Student: The target is ClpS, the bacterial ATP-dependent Clp protease adapter protein.
Target sequence: MYKVLMLNDDYTPMDFVVHILLKYFQKSEDEAVQIMLNVHQTGVGICGVYSFEIAETKVMQVIDDAKRNEHPLQCTLEKE
Starting nanobody, numbered straight along the chain: QVQLVESGGGLVQAEGSLRLSCLVSGDTRNALIEGWYRQAPGKQREFVARILSYMPPAYADSVRGRFTISKDNSKKTLYLQMGSLQPEDTAVYYCRLRMVITYWGQGTQVTVSS

Predicted complex (target, then binder):
């Protein structure tokens, strides 16, 4: 199983981070806000845990959406 | 401080329409989610609609196709256009703003008579 990680940066808006978590990671509103705050406060947040193929797909979807909206949001995966 | 003030509620006949307004004051630059909730007598508060910058608006199944959420940033106002109103839509309607914490308005009563 692989963790999908979101990395803090100084440019991506907080409401975009919440959008990503709601859209691609099936988070509730409260969960999405909490993960966003964790990213902001600690530099990294766990978006979810998936099989390698699903985690890779999620990372690609996030990067594509961030690119379309011109945000530098970084997203990666790490073996659990 | 952020404050939310609802208006536009009242008594309306079934199949009628109302537009609710929520005037937002204070610093809202960090707003994350805006929406409407309602609470009928004897029931828990329930989601009606929400709007985010990067997604289409979301609606409860019971109101989809009849209600429309929108906002006017120049007027700092969130709207709920309610059409084809039915008696089961009778409730106190609350404006909600999610930032780091959640802000609620005091609510506006909507009563739909048969």
């Amino acid at each position: 199983m692989y963790k999908v990680l979101m990395l803090n940066d100084d440019y991506t808006p907080m409401d975009f981070v919440v959008h990503i978590l709601l859209k691609y990671f099936q988070k509730s509103e409260d969960e999405a806000v909490q993960i966003m705050l964790n990213v902001h406060q600690t530099g990294v947040g766990i978006c979810g845990v998936y099989s390698f193929e699903i985690a890779e797909t999620k990372v690609m979807q996030v990067i594509d959406d961030a690119k379309r909206n011109e945000h530098p949001l970084q997203c990666t995966l790490e073996k659990e | 401080q952020v404050q939310l003030v609802e208006s536009g509620g009242g008594l309306v006949q079934a199949e009628g329409s109302l537009r609710l307004s929520c005037l937002v004051s204070g610093d809202t630059r960090n707003a994350l989610i805006e929406g409407w909730y309602r609470q009928a007598p004897g029931k828990q508060r329930e989601f009606v609609a929400r709007i985010l910058s990067y997604m289409p608006p979301a609606y409860a199944d019971s109101v989809r196709g009849r209600f429309t959420i929108s906002k006017d940033n120049s007027k700092k106002t969130l709207y709920l256009q309610m059409g084809s109103l039915q008696p089961e839509d009778t409730a106190v309607y609350y404006c909600r703003l999610r930032m780091v914490i959640t802000y609620w308005g005091q609510g506006t009563q909507v009563t739909v008579s048969s």
Everything said here about structure or binding is a model's prediction, not a laboratory measurement. The first candidate carries S53I and Y54F, both in CDR2. Is the pair expected to be affinity-enhancing or affinity-reducing?

Tutor: Expected to be reducing, so the start remains the best design so far. There, S53 hydrogen-bonds to the target's D15, while Y54 packs against D15, F16, H19 and N69 and hydrogen-bonds to H71. The model places neither new side chain reliably. Both mutations remove a hydroxyl, which probably costs polar contacts, but the pair can't say which matters more.

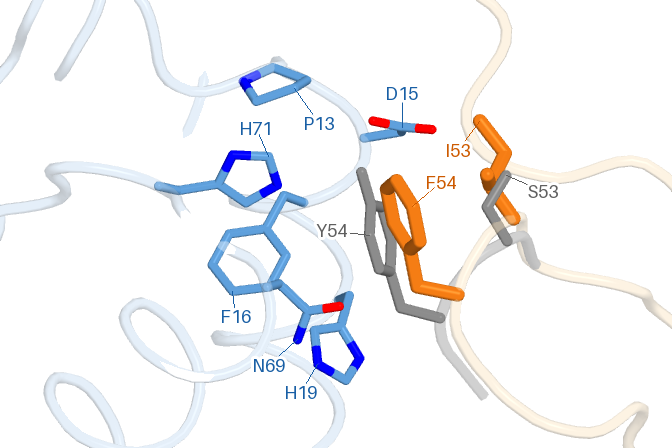
S53I and Y54F laid onto the earlier design's pose, with old side chains gray, new ones orange and target residues, including D15, H19 and H71, blue. In every panel, a dashed line is a polar contact in that particular model; the description keeps to bonds found in a majority of the models.

Student: Then take Y54F alone. Where does that candidate stand relative to the best design so far in predicted binding?

Tutor: Behind it, so the best design so far is unchanged. This isolates the tyrosine. Phenylalanine keeps the aromatic ring but has no hydroxyl, so it can't make a side-chain hydrogen bond to the target's H71. That is the likely cost, though the new ring's position is itself uncertain.

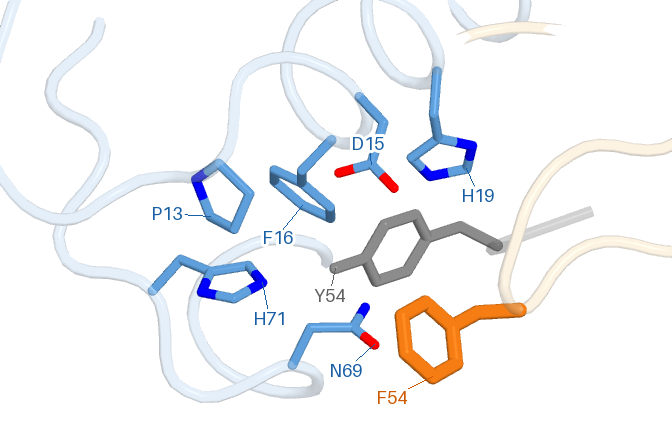
Y54F laid onto the earlier design's pose, near target residues D15, F16, H19, N69 and H71.

Student: Now S53N alone. Does it reduce how well the binder is predicted to hold onto the target?

Tutor: No, the modelled hold becomes firmer, and S53N joins the best design so far. The hydrogen bond to the target's D15 is there before and after. Asparagine is a little larger and still polar, which may suit this spot, but the contact alone doesn't explain the gain.

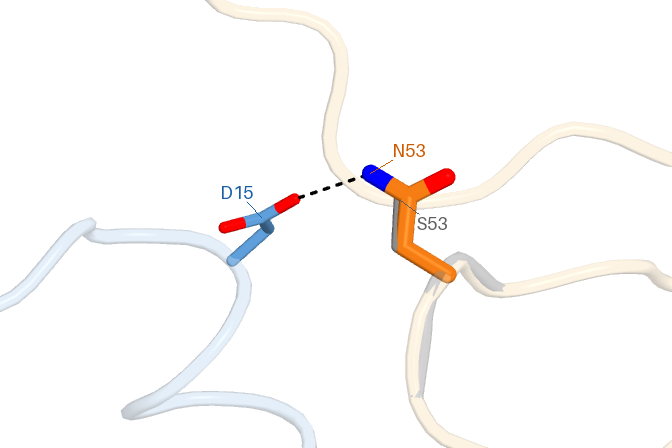
S53N beside target residue D15.

Student: Next, L52M together with Y54F, both in CDR2. Do they help or hurt?

Tutor: They hurt, by the prediction, and neither is kept. L52 only grazes the target's L22, whereas Y54 has its broad packing and the bond to H71. Neither replacement is placed with confidence. Y54F also lost on its own, so it may account for the drop; what L52M does remains open.

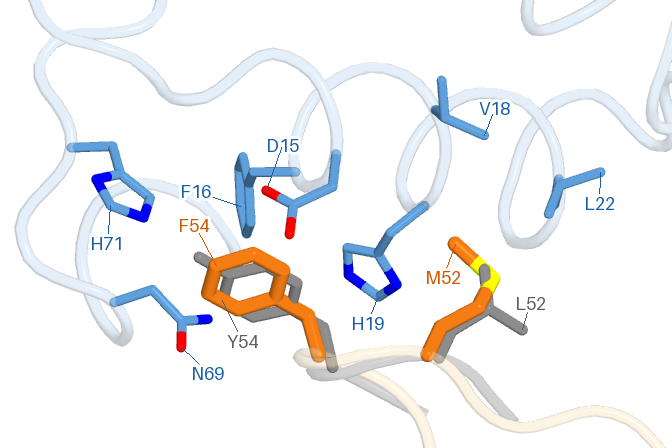
L52M and Y54F near target residues D15, H19, L22, N69 and H71.

Student: What about three arginines at once: R50M in CDR2, with R96K and R98I in CDR3? Does the set raise, lower or preserve predicted binding?

Tutor: It lowers it by a large margin, and the best design so far stands. R50 and R96 form salt bridges with the target's E29; R98 forms one with D30 and packs on V33. R50M and R98I discard positive charge opposite acidic residues, a plausible reason for the loss. R96K keeps its charge, and its own share can't be separated.

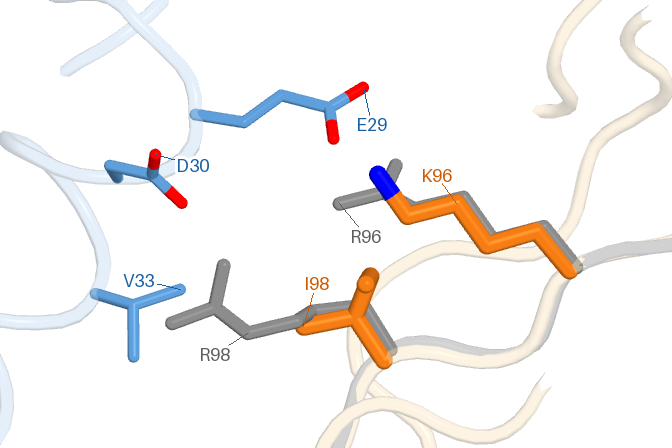
R96K and R98I laid onto the earlier design's pose, near target residues E29, D30 and V33.

Student: M99I sits in CDR3 too. Is it expected to be affinity-enhancing or affinity-reducing?

Tutor: Expected to be strongly reducing, so M99 stays. The contacts don't tell us why: M99 has no steady contact with the target, and the isoleucine isn't placed reliably. A residue can matter without touching the target, but nothing here shows how.

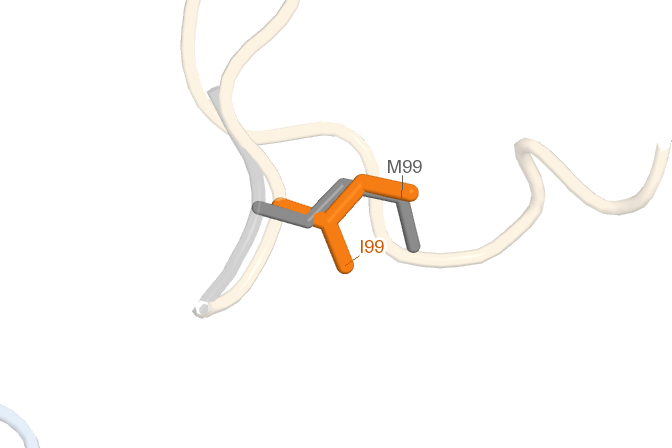
M99I, with no target residue close enough to be drawn.

Student: L52M returns, this time with M55Q, also in CDR2. Where does this candidate stand in predicted binding?

Tutor: Far ahead, and both mutations are carried forward. M52 now packs on the target's H19 and L22, where leucine merely brushed L22. M55 had packed on those same two residues; Q55 packs on H19 and its side chain hydrogen-bonds to it, including to its backbone. Swapping a greasy side chain for a polar one beside a histidine plausibly helps. The gain outweighs two losses, L32's packing on V33 and R50's salt bridge with E29, but the two mutations can't be credited separately.

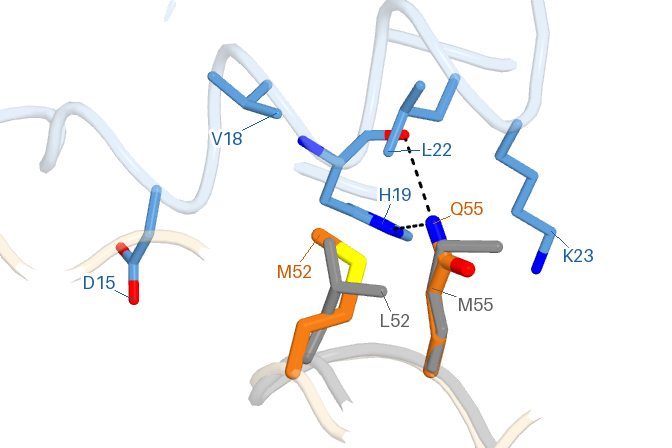
L52M and M55Q near target residues D15, V18, H19, L22 and K23.

Student: Consider L32E in CDR1 with R96S in CDR3. Does the pair reduce how well the binder is predicted to hold on?

Tutor: Yes, the hold is much reduced, and the best design so far doesn't change. L32 packs on the target's M14, D15 and V18, and R96 pairs with E29. The new glutamate brings negative charge close to D15, while serine can't replace arginine's positive charge. Either could be to blame, and neither new side chain has a dependable position.

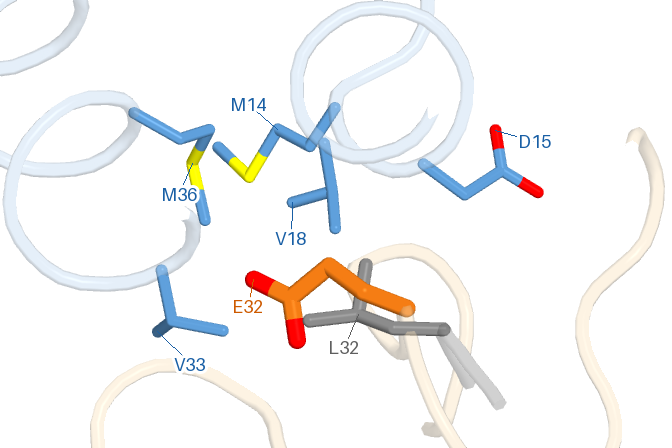
L32E near target residues M14, D15, V18, V33 and M36.

Student: I33M is in CDR1. Does it help or hurt?

Tutor: It is predicted to help, and M33 is kept. Both the isoleucine and the methionine pack on the target's E29, so the listed contact doesn't account for the improvement. Methionine's longer, more flexible chain may simply fit better.

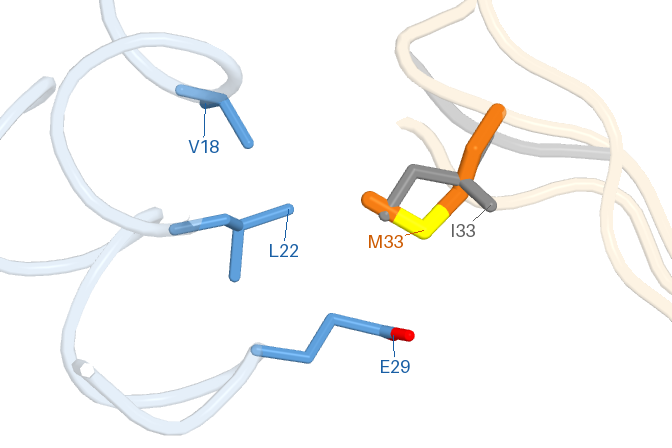
I33M near target residues V18, L22 and E29.

Student: Now three neighbours in CDR2: N53F, Y54F and Q55L. Do they raise, lower or preserve predicted binding?

Tutor: They lower it sharply, so none is adopted. Before the change, N53 hydrogen-bonds to the target's D15, Y54 to H71 and Q55 to H19. All three replacements are nonpolar and can't make such bonds through their side chains, which probably hurts. None is confidently placed, and the blame can't be divided among them.

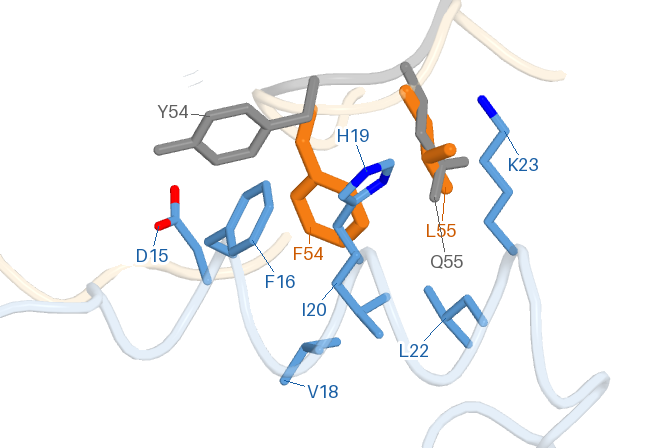
Y54F and Q55L laid onto the earlier design's pose, near target residues D15, F16, H19 and L22.

Student: R29S, in CDR1: is it expected to be affinity-enhancing or affinity-reducing?

Tutor: Expected to be neither; it ranks about level, and the best design so far keeps R29. Neither the arginine nor the serine has a steady contact with the target, which fits the lack of effect. Positive charge seems to count for little at this position.

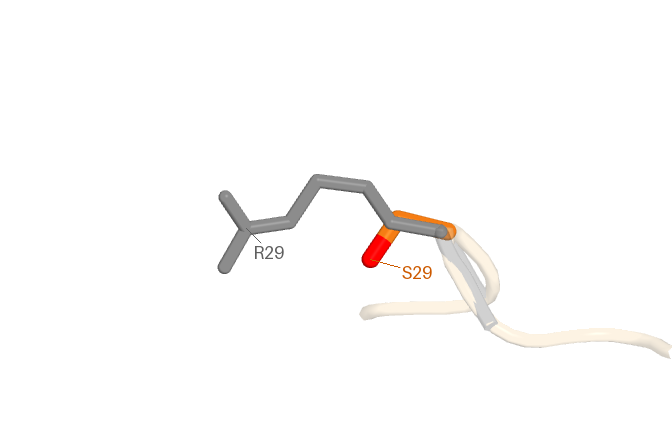
R29S, with no target residue close enough to be drawn.

Student: Another triple: L32A, Y54R and R96H. Where does it stand against the best design so far in predicted binding?

Tutor: Far behind, and it is dropped. L32 now packs on the target's M14, D15, V18 and M36, Y54 keeps its wide contact, and R96 still pairs with E29. Alanine offers less surface than leucine, arginine has no aromatic ring, and histidine carries less positive charge at neutral pH. Any of these could contribute, but the poses are too uncertain to choose.

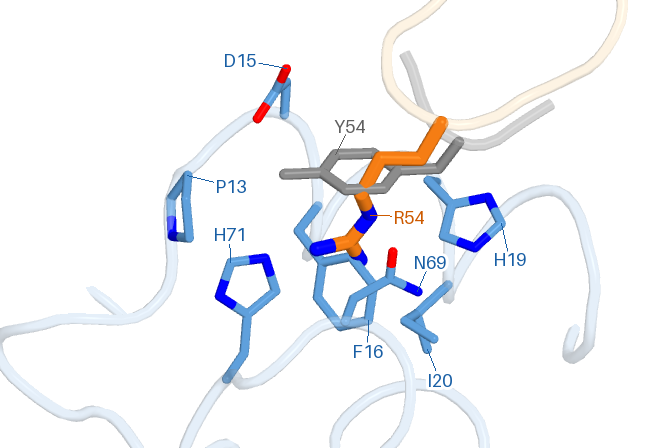
Y54R laid onto the earlier design's pose, near target residues D15, F16, H19, N69 and H71.

Student: Next come N30Y and E34M in CDR1, with I101E in CDR3. Does this set reduce the predicted hold on the target?

Tutor: No, the hold becomes firmer, and all three are carried forward. Only Y30 comes near the target, and it just skims M14. Positions 34 and 101 have no steady contact before or after. The contacts therefore explain little, and no single mutation can take the credit.

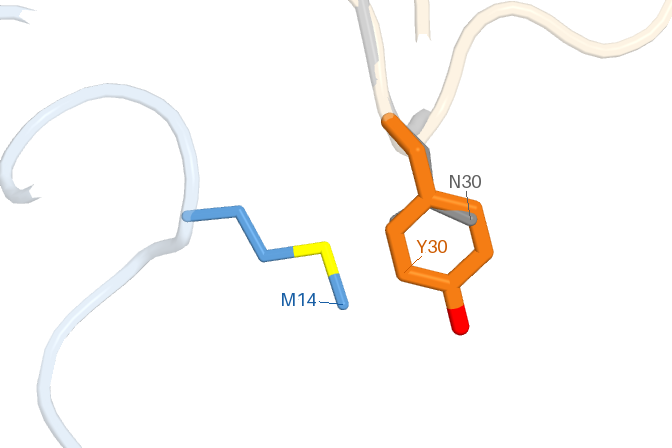
N30Y near target residue M14.

Student: Back to position 54, with Y54M alone. Does it help or hurt?

Tutor: It hurts badly, by the prediction, so Y54 stays. Methionine still packs on the target's F16 and H19, but the contacts with D15 and N69 and the hydrogen bond to H71 are gone. A flexible nonpolar chain apparently can't stand in for a ring with a hydroxyl.

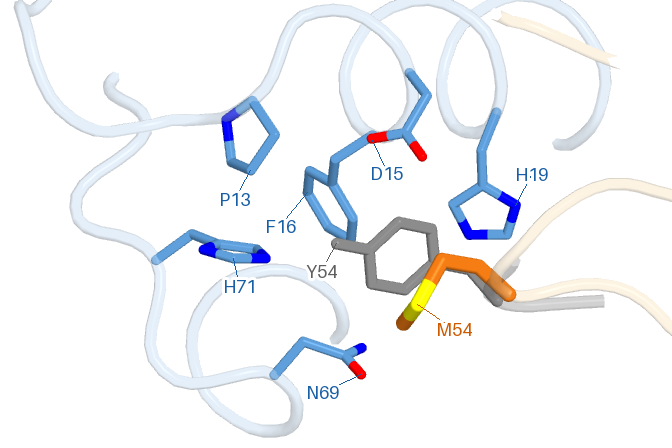
Y54M near target residues D15, F16, H19, N69 and H71.

Student: L32F makes that CDR1 side chain aromatic. Does it raise, lower or preserve predicted binding?

Tutor: It lowers it, and L32 is retained. Phenylalanine packs on the target's D15, V18 and V33 but gives up M14 and M36, and R98 loses its packing on V33. The bulkier ring is probably a poorer fit here.

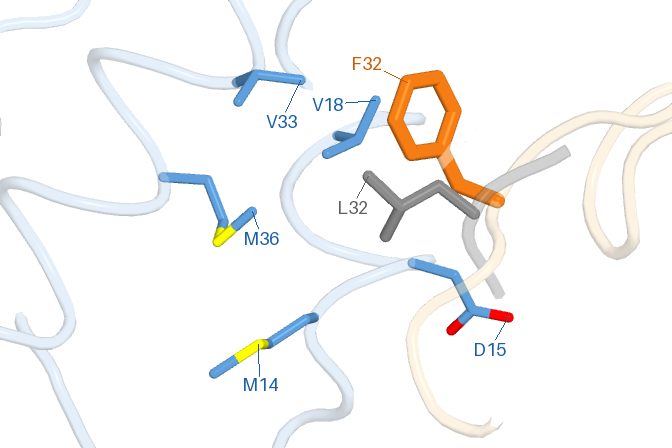
L32F near target residues M14, D15, V18, V33 and M36.

Student: And M52V, in CDR2: enhancing or reducing?

Tutor: Expected to be strongly reducing, so M52 remains. The contacts don't explain it: valine also packs on the target's H19 and L22, and the model even regains L32's packing on V33 and R50's salt bridge with E29. Valine is shorter, but calling that the cause would be a guess.

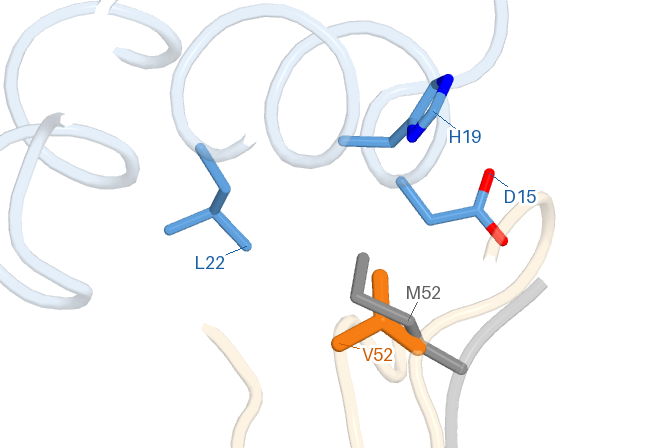
M52V near target residues D15, H19 and L22.

Student: Y54A trims position 54 almost to nothing. Where does it stand in predicted binding?

Tutor: Far behind the best design so far, which is unchanged. Alanine has neither the ring to cover the target's D15, F16, H19 and N69 nor a hydroxyl to bond with H71. Losing both is the likely reason.

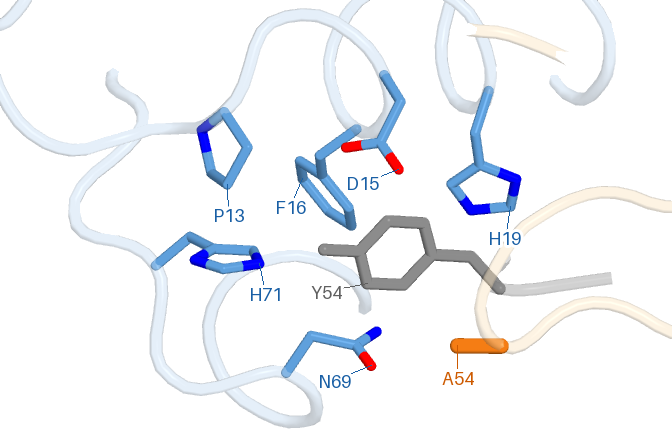
Y54A laid onto the earlier design's pose, near target residues D15, F16, H19, N69 and H71.

Student: Last, L32W with Y54Q. Does the pair reduce the predicted hold?

Tutor: Yes, greatly, and it is set aside. Tryptophan is much bulkier than the leucine that packs on the target's M14, D15, V18 and M36, and glutamine is polar but lacks tyrosine's ring. Both changes may hurt, though neither is placed reliably.

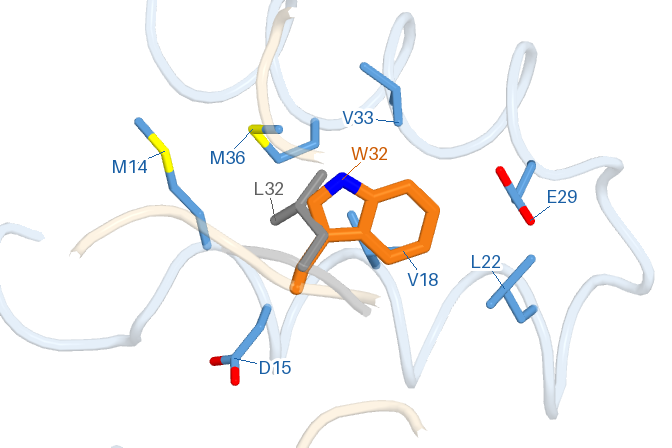
L32W laid onto the earlier design's pose, near target residues M14, D15, V18, V33 and M36.

Student: So which design finishes on top?

Tutor: The one that gained N30Y, E34M and I101E, on top of S53N, L52M, M55Q and I33M. It is predicted to bind far better than the start.
Final nanobody: QVQLVESGGGLVQAEGSLRLSCLVSGDTRYALMMGWYRQAPGKQREFVARIMNYQPPAYADSVRGRFTISKDNSKKTLYLQMGSLQPEDTAVYYCRLRMVETYWGQGTQVTVSS

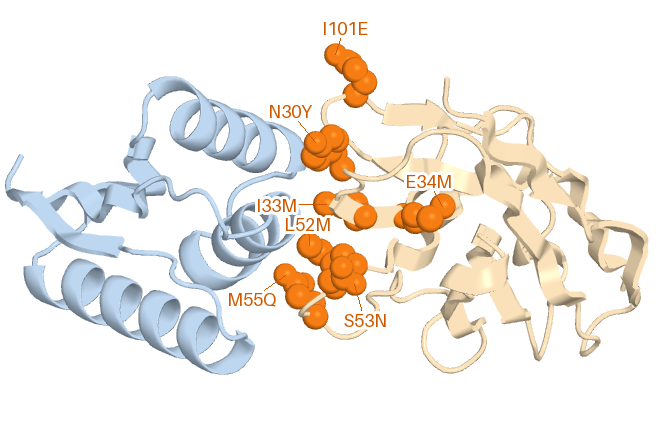
The whole final complex, with the target pale blue, the binder pale orange and the side chains that differ from the start as orange spheres.

Student: What does this target want from a binder?

Tutor: The predictions favor tyrosine at 54 most clearly: F, M and A each lose on their own, so both ring and hydroxyl seem to matter beside F16, H19 and H71. At 53, they favor a small polar side chain facing D15, with N ahead of S. At 52, methionine beats valine against H19 and L22, and Q55 adds polar contact with H19, though those two arrived together. Position 32 wants leucine's moderate, greasy bulk; F loses alone, while E, A and W were tried only alongside other changes. M33 is preferred over isoleucine near E29.

Arginines at 96 and 98 suit acidic E29 and D30, but they were changed only in groups, so their separate worth is unsettled. V100 packs on L37 and was never varied. Avoid stripping polar groups from the 53 to 55 stretch or positive charge from the E29 and D30 side, and leave M99 alone even though it touches nothing.